# Side-chain swaps in a minibinder for a DUF3558 protein

The target is a DUF3558 domain-containing protein from *Sphaerisporangium*, and the sequence shown may be just one domain of it.

Target sequence: MMRRVISLSLLGVLSGCGGGVTLSRAQLDDLGSEGVAPDMVYLVDLPGYELAEQSMSVYNEEGFQAYYFSAEGRQVWFGVDRGSFSDAVCAVKPLHDAEPLVAPDSCEYDEAGWYRTSGRWHEYATVQQGHVIRISGLKADVDRASLKEAISGARHASGAGDAAAASSGVGDLDHSPARRAVGW

Starting binder: LAERYARELGGYTERRLARIARDPEKREEFLRFLDRFLAHRGVSEEERRRALAEFNQLFDRYVREHQ

Backbone model:
């Protein structure tokens, strides 16, 4: 009976060291094939949390979402979509995964963006380059300062792709009618 | 069961699930993510085991269909 003892994990680990998480070209291509617009793929650095790579998926029709988990099983949702965000939107748009899914109970604006609460949930939202970026979780899982720092450092995931995009001419594919995400 | 959870997560089309199914490491990573996600939502261990088993059966089917 042949034994399958050794995993290939010796070289398969892409760990962000000091400079944060990055994605390979293959990962970016996979997201694009699933309907995610390449310019909407962002990542954050959230101390004590790691990106769950198989959680990365399309959000709405062409946006991006991902989950970050701590070793203890705490969870943070991160999402990017096209659109605008304003004091008016802040007051009415439900937080992601809030229960009940109702308008937020508070909204503040500061140098990092809009900070919102809904019961046990809280979220930062900001606008960058025509993209609405949000990061949310339970207050018991992640504190406000961590959300604020993470969203302030949100960056495009394509380190190599960012450089290459400048020379390729525009190639946004028409994704309509792409798959619909279940989320908001 | 598995269909409900895939819908709740969003973004898991049949085509994506088939691609995950063909890569044993992505398959394990997805199941681990799903288990942690459901545990965080308070889903019982028994129901989580059932959901994971259903996804494994689904993945086995995709592998046979997309050899």

All structures here are computed, and every effect on binding is a prediction that no experiment has tested.

## The contacts around target Q54

The starting binder serves as the template, the best design so far, and receives the swaps G11Y, R16Q and K26L. Binder G11 lies in a loop and only grazes target S57 and V58. R16, in helix 2, forms a salt bridge with target E34 and hydrogen bonds to the backbone of Q54 and M56. K26, in helix 3, pairs with target D30 and rests against Q54.

Computed binding goes down sharply, and the template stays. The model cannot place this binder reliably, so there are no new contacts to read. Removing positive charges that face an acidic part of the target is a plausible cause, although a bulky tyrosine in place of a loop glycine could also contribute.

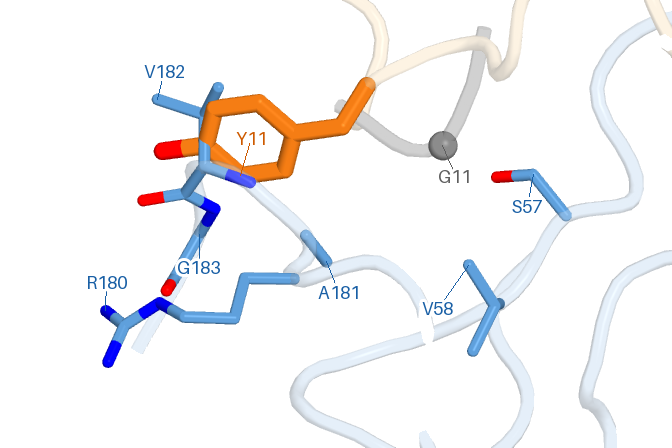
G11Y near target S57 and V58, with the variant laid onto the template's pose; the old side chain is gray, the new one orange and the target's residues blue. Only one of the repeated predictions is pictured each time, with dashes for its possible hydrogen bonds; a bond that most other predictions lack is treated as absent in the text.

The next design has a single swap, E29Q. Binder E29, in helix 3, lies against target Q54 and hydrogen bonds to it, with target E53 close by.

This design ranks better and becomes the template. Q29 keeps both the packing and the hydrogen bond with Q54. Glutamine is nearly the same shape as glutamate but is neutral, so the gain probably comes from ending the repulsion with E53 while preserving the fit.

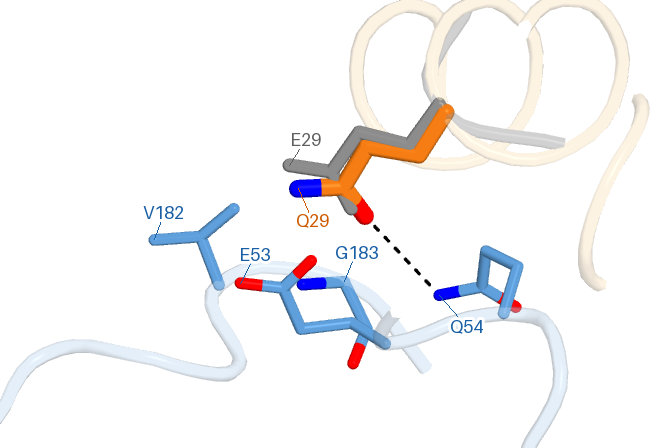
E29Q beside target E53 and Q54.

## Helix 2 and the far end of helix 3

With Q29 in place, the swaps are Y12M, R16M and H40F. Binder Y12, in the loop before helix 2, hydrogen bonds to the backbone of target Q54. In this template, R16 leans on target E34 and bonds to the backbone of M56. H40, farther along helix 3, sits against target R74, Q75 and L138 and hydrogen bonds to D141.

The result ranks far worse, with no dependable binding arrangement, and is dropped. Each swap replaces a hydrogen-bonding side chain with a nonpolar one. That suggests bulk alone is not enough at one or more of these sites, but the design cannot tell us which.

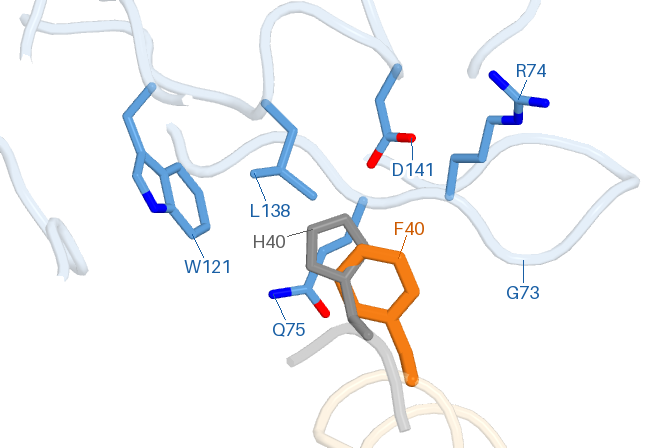
H40F among target R74, Q75, L138 and D141.

R15V, R16K and R22A all fall in helix 2. Neither R15 nor R22 has a lasting contact with the target in the template, while R16 touches target E34 and the M56 backbone.

Computed binding goes up, and all three swaps are carried forward. K16 keeps the arginine's contacts, adds packing against target S57 and forms a salt bridge with E34, which R16 made in the starting binder but not after E29Q. V15 and A22 do not engage the target. Nearby, the unchanged binder R19 now lies against target D30 and E34 and hydrogen bonds to S33. Helix 2 seems to settle more closely onto this acidic patch, though the credit belongs to the swaps as a group.

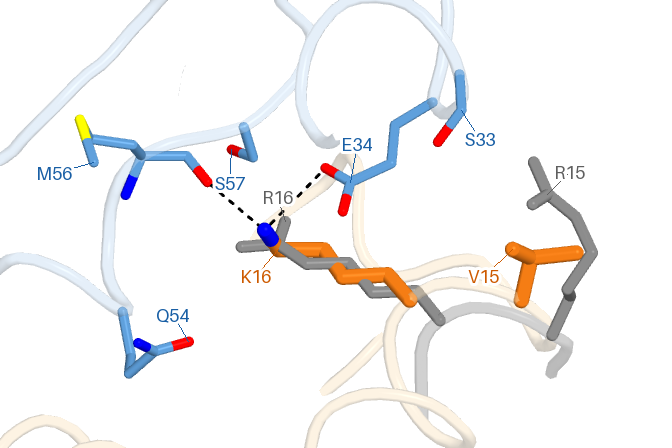
R16K and R15V with target S33, E34, Q54, M56 and S57.

## The target-facing side of helix 3

The following design combines K26H, R32A and F33V. Binder K26 bridges to target D30 and touches Q54, whereas R32 has no regular partner on the target. The ring of F33 nestles against target A52, S55, Y67 and F69.

It ranks far worse and yields no trustworthy complex, so the template holds. Valine is probably too short to cover the aromatic surface under F33, and it is less suited to a helix. Histidine, being shorter than lysine and mostly neutral, would also be a poor partner for D30.

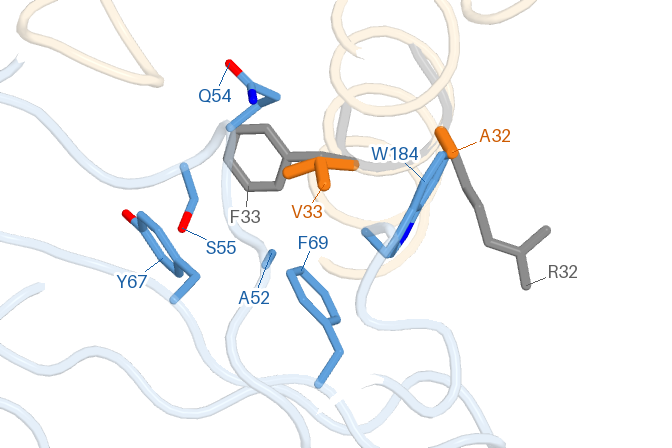
F33V and R32A laid onto the template's pose, near target A52, S55, Y67 and F69.

R19M, E28F and F30Y span both helices. Binder R19 forms salt bridges with target D30 and E34 and a hydrogen bond with S33. E28 stays clear of the target, and F30 presses against Q54.

Computed binding falls steeply, and the swaps are discarded. With the binder's placement uncertain, any explanation rests on chemistry. Methionine can mimic the stalk of arginine but not its charged tip, so it cannot pair with D30 or E34. The added ring at position 28 or the hydroxyl at 30 may carry a cost too.

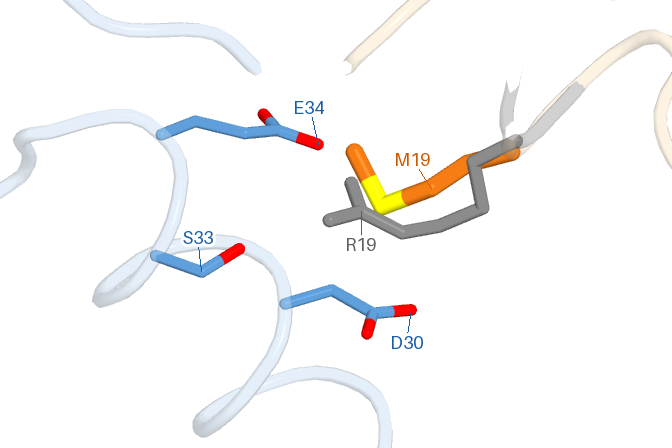
R19M laid onto the template's pose, facing target D30, S33 and E34.

Next come Y12L, F33Y and H40Y. Binder Y12 bonds to the target's Q54 backbone, F33 covers the patch around Y67 and F69, and H40 touches Q75 and L138 while bonding to D141.

The design ranks far below the template, which is kept, and the model finds no convincing way to dock it. Leucine has no hydroxyl to offer the target backbone. The two new tyrosines are larger than the residues they replace and may crowd their sites, so even keeping a ring is no guarantee of keeping the fit.

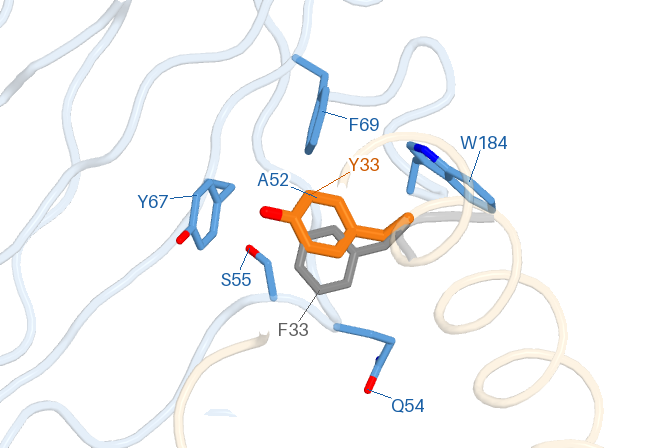
F33Y laid onto the template's pose, beside target A52, S55, Y67 and F69.

K26R, L31A and R36E all lie in helix 3. Binder K26 contacts target D30 and Q54, and L31 makes no sustained contact with the target. R36 stretches along target F69 and hydrogen bonds to the backbone of S70.

Again computed binding goes down by a wide margin, leaving the pose unresolved and the template unchanged. R36E is a natural suspect, because glutamate is shorter, has the opposite charge and cannot donate a hydrogen bond to a backbone carbonyl. L31A might also loosen the binder's own fold. K26R preserves the charge, but its effect cannot be separated from the others.

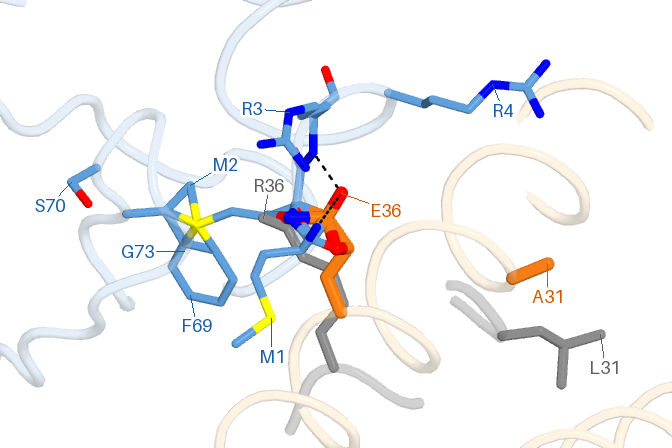
R36E and L31A, with target F69, S70 and G73 among the residues drawn.

## The binder's aromatic side chains and their neighbors

Y12N, F30Q and F33L each replace a ring. Binder Y12 and F30 meet target Q54, through a backbone hydrogen bond and through packing respectively, while F33 lies on A52, S55, Y67 and F69.

This design ranks much worse and is set aside. It still docks, but in a shifted position. N12 loses touch with the target, Q30 hydrogen bonds to Q54, and L33 reaches only Q54 and F69. Binder K16 gives up its salt bridge with E34 and its contact with S57, and R19 lets go of S33. New hydrogen bonds link binder K16 and K26 to target Q54, and R36 to Q75, yet they do not compensate. The rings probably help hold the binder where its other contacts line up.

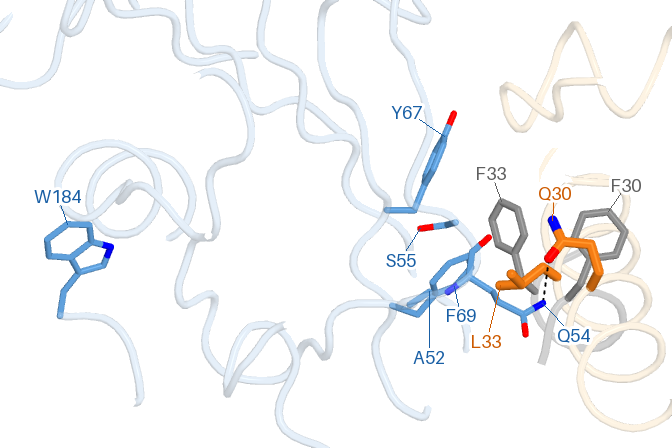
F33L and F30Q near target Q54, S55, Y67 and F69.

Another design brings together Y12L, I20T and F30S. All three original residues approach target Q54: Y12 bonds to its backbone, I20 in helix 2 just brushes it, and F30 lies against it.

Computed binding drops heavily, with no well-defined complex, and none of the swaps is kept. Besides the lost tyrosine hydroxyl, two hydrophobic side chains become small and polar. That could leave a gap around Q54 and weaken the packing between the binder's helices.

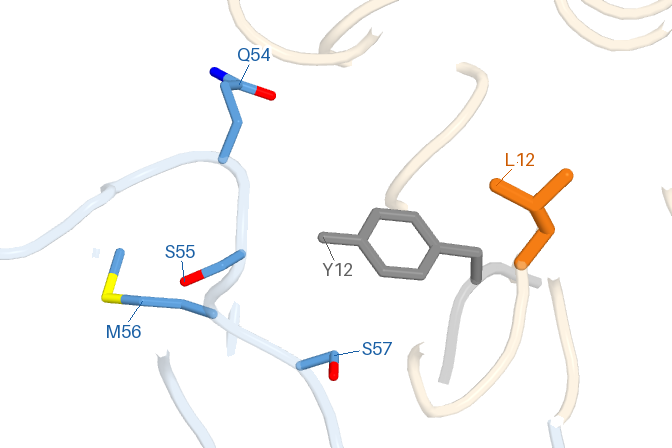
Y12L beside target Q54, S55, M56 and S57.

The swaps now are R19W, F30V and F37R. Binder R19 pairs with target D30 and E34, F30 touches Q54, and F37 in helix 3 rests on Y67.

The template stays, as this design ranks far worse and cannot be positioned with any certainty. Like methionine before it, tryptophan removes the charge at position 19. Valine shrinks the surface offered to Q54, and arginine puts a flexible, charged group where two aromatic rings met. Any of these could explain the loss.

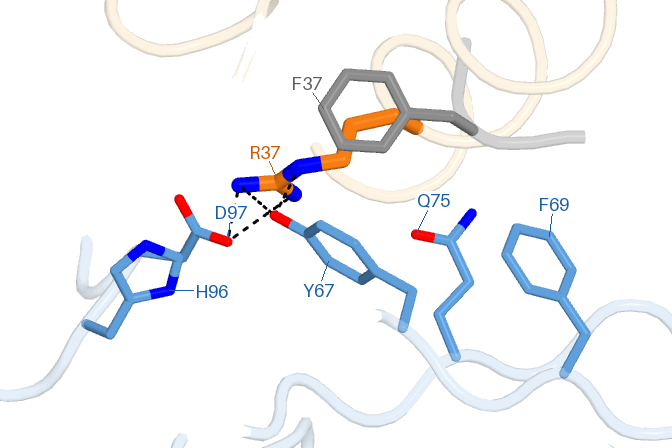
F37R near target Y67, F69, Q75 and D97.

## Outlying positions and the rim of helix 3

A6L changes helix 1, L31F changes helix 3, and S44P changes the loop that follows it. None of the three original residues is in regular contact with the target.

Computed binding goes up, and this design becomes the template. The new side chains also stay off the target. Elsewhere, binder Q29 gains a hydrogen bond to target E53, while K26 loses its salt bridge with D30. These contacts do not clearly explain the gain. Larger hydrophobic residues and a rigid proline may steady the binder's fold, but no swap is tested alone.

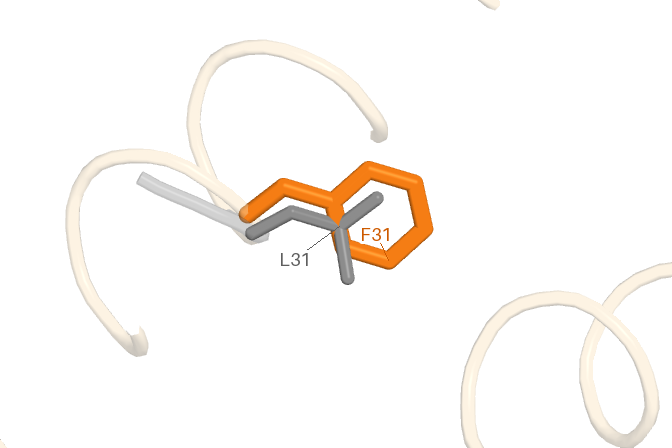
L31F, with no target residue close enough to be drawn.

## The contacts at target E34, E53 and Y67

The new template receives K16L, Q29Y and F37I. Binder K16 bridges to target E34, touches S57 and bonds to the M56 backbone. Q29 lies against E53 and Q54, hydrogen bonding to both, and F37 contacts Y67.

This combination ranks far worse, has no credible docked structure and is dropped. Leucine can make neither of the lysine's polar interactions. Tyrosine is probably too bulky to reproduce the bonds of Q29, and isoleucine lacks a flat face to present to Y67.

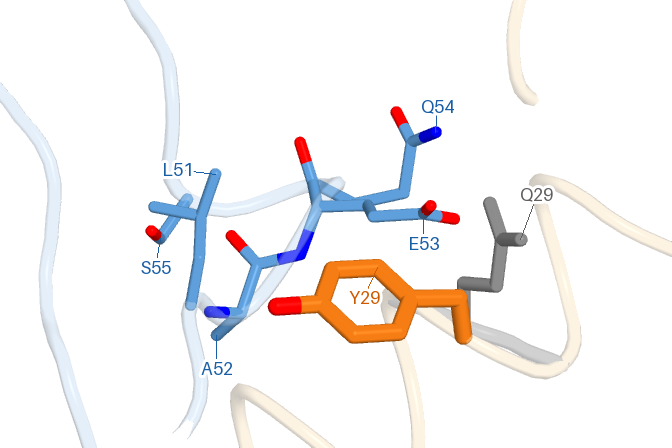
Q29Y laid onto the template's pose, next to target A52, E53 and Q54.

Y12P, F30Y and F37Y revisit the rings. Binder Y12 bonds to the backbone of target Q54, F30 leans on that same residue, and F37 meets Y67.

Computed binding goes down a long way, and the template is retained. The model offers no reliable pose to inspect. Proline removes the hydrogen bond and restricts the loop's shape, while the added hydroxyls at 30 and 37 may lack room or partners. Since Y12P accompanies them, the tyrosines cannot be judged separately.

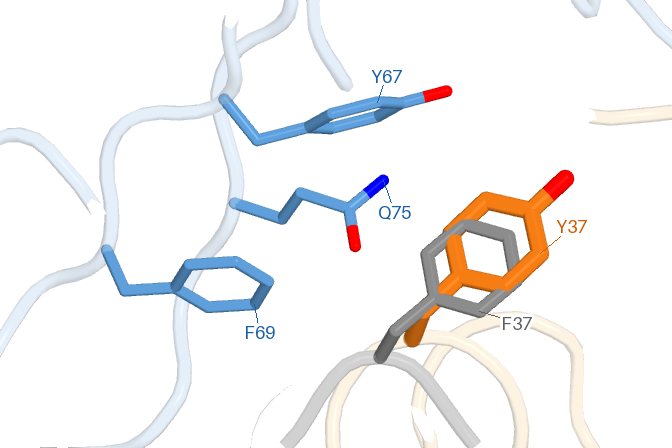
F37Y beside target Y67, F69 and Q75.

K16E is made on its own. Binder K16 lies against target E34 and S57, forming a salt bridge with E34 and a hydrogen bond with the M56 backbone.

The design ranks far worse and no longer docks convincingly, so lysine stays. Here a single swap accounts for the loss. Glutamate would repel E34 and could not donate a hydrogen bond to the backbone. This fits the rest of position 16, where arginine and lysine appear in the templates, while glutamine, methionine and leucine appear only in designs that rank far worse.

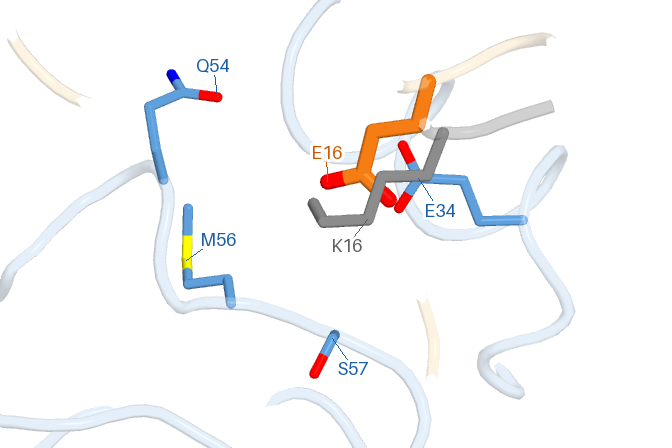
K16E facing target E34, Q54, M56 and S57.

## What this target asks of a binder

The best design carries A6L, R15V, R16K, R22A, E29Q, L31F and S44P. It ranks far better than the starting binder, and its interface is predicted with confidence.

Final binder: LAERYLRELGGYTEVKLARIAADPEKREQFFRFLDRFLAHRGVPEEERRRALAEFNQLFDRYVREHQ

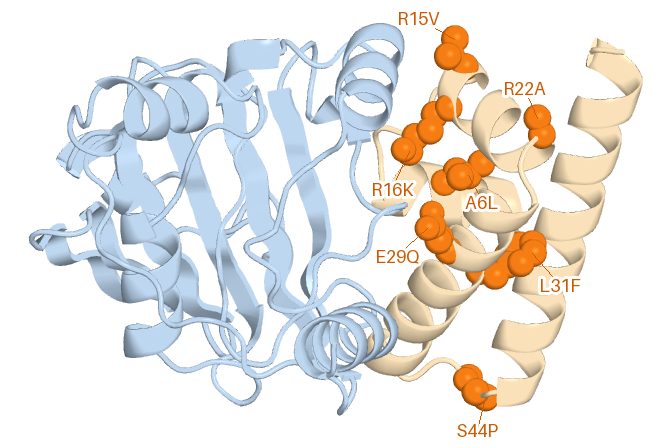
The whole final complex, with the target in pale blue, the binder in pale orange and the side chains that differ from the start as orange spheres.

The predictions favor positive charge on helix 2, with K16 facing target E34 and R19 reaching both D30 and E34. Beside target E53 they favor a neutral hydrogen-bonding residue, Q29. These preferences have the firmest support at positions 16 and 29, where single swaps are tested.

The best-ranked design also keeps Y12 bonded to the target's Q54 backbone, K26 and F30 against Q54, F33 on Y67 and F69, and F37 on Y67. Its R36 lies along F69, bonds to S70 and bridges to E50, while H40 supplies a compact polar ring for D141. Every design that alters these residues ranks far worse, though always with several swaps at once, so each one's individual importance is uncertain.

The predictions argue against acidic side chains opposite E34 or E53, nonpolar replacements for the hydrogen-bonding residues, and smaller or more polar substitutes for the phenylalanines. They favor modest changes at the interface, along with swaps away from it that may support the binder's fold.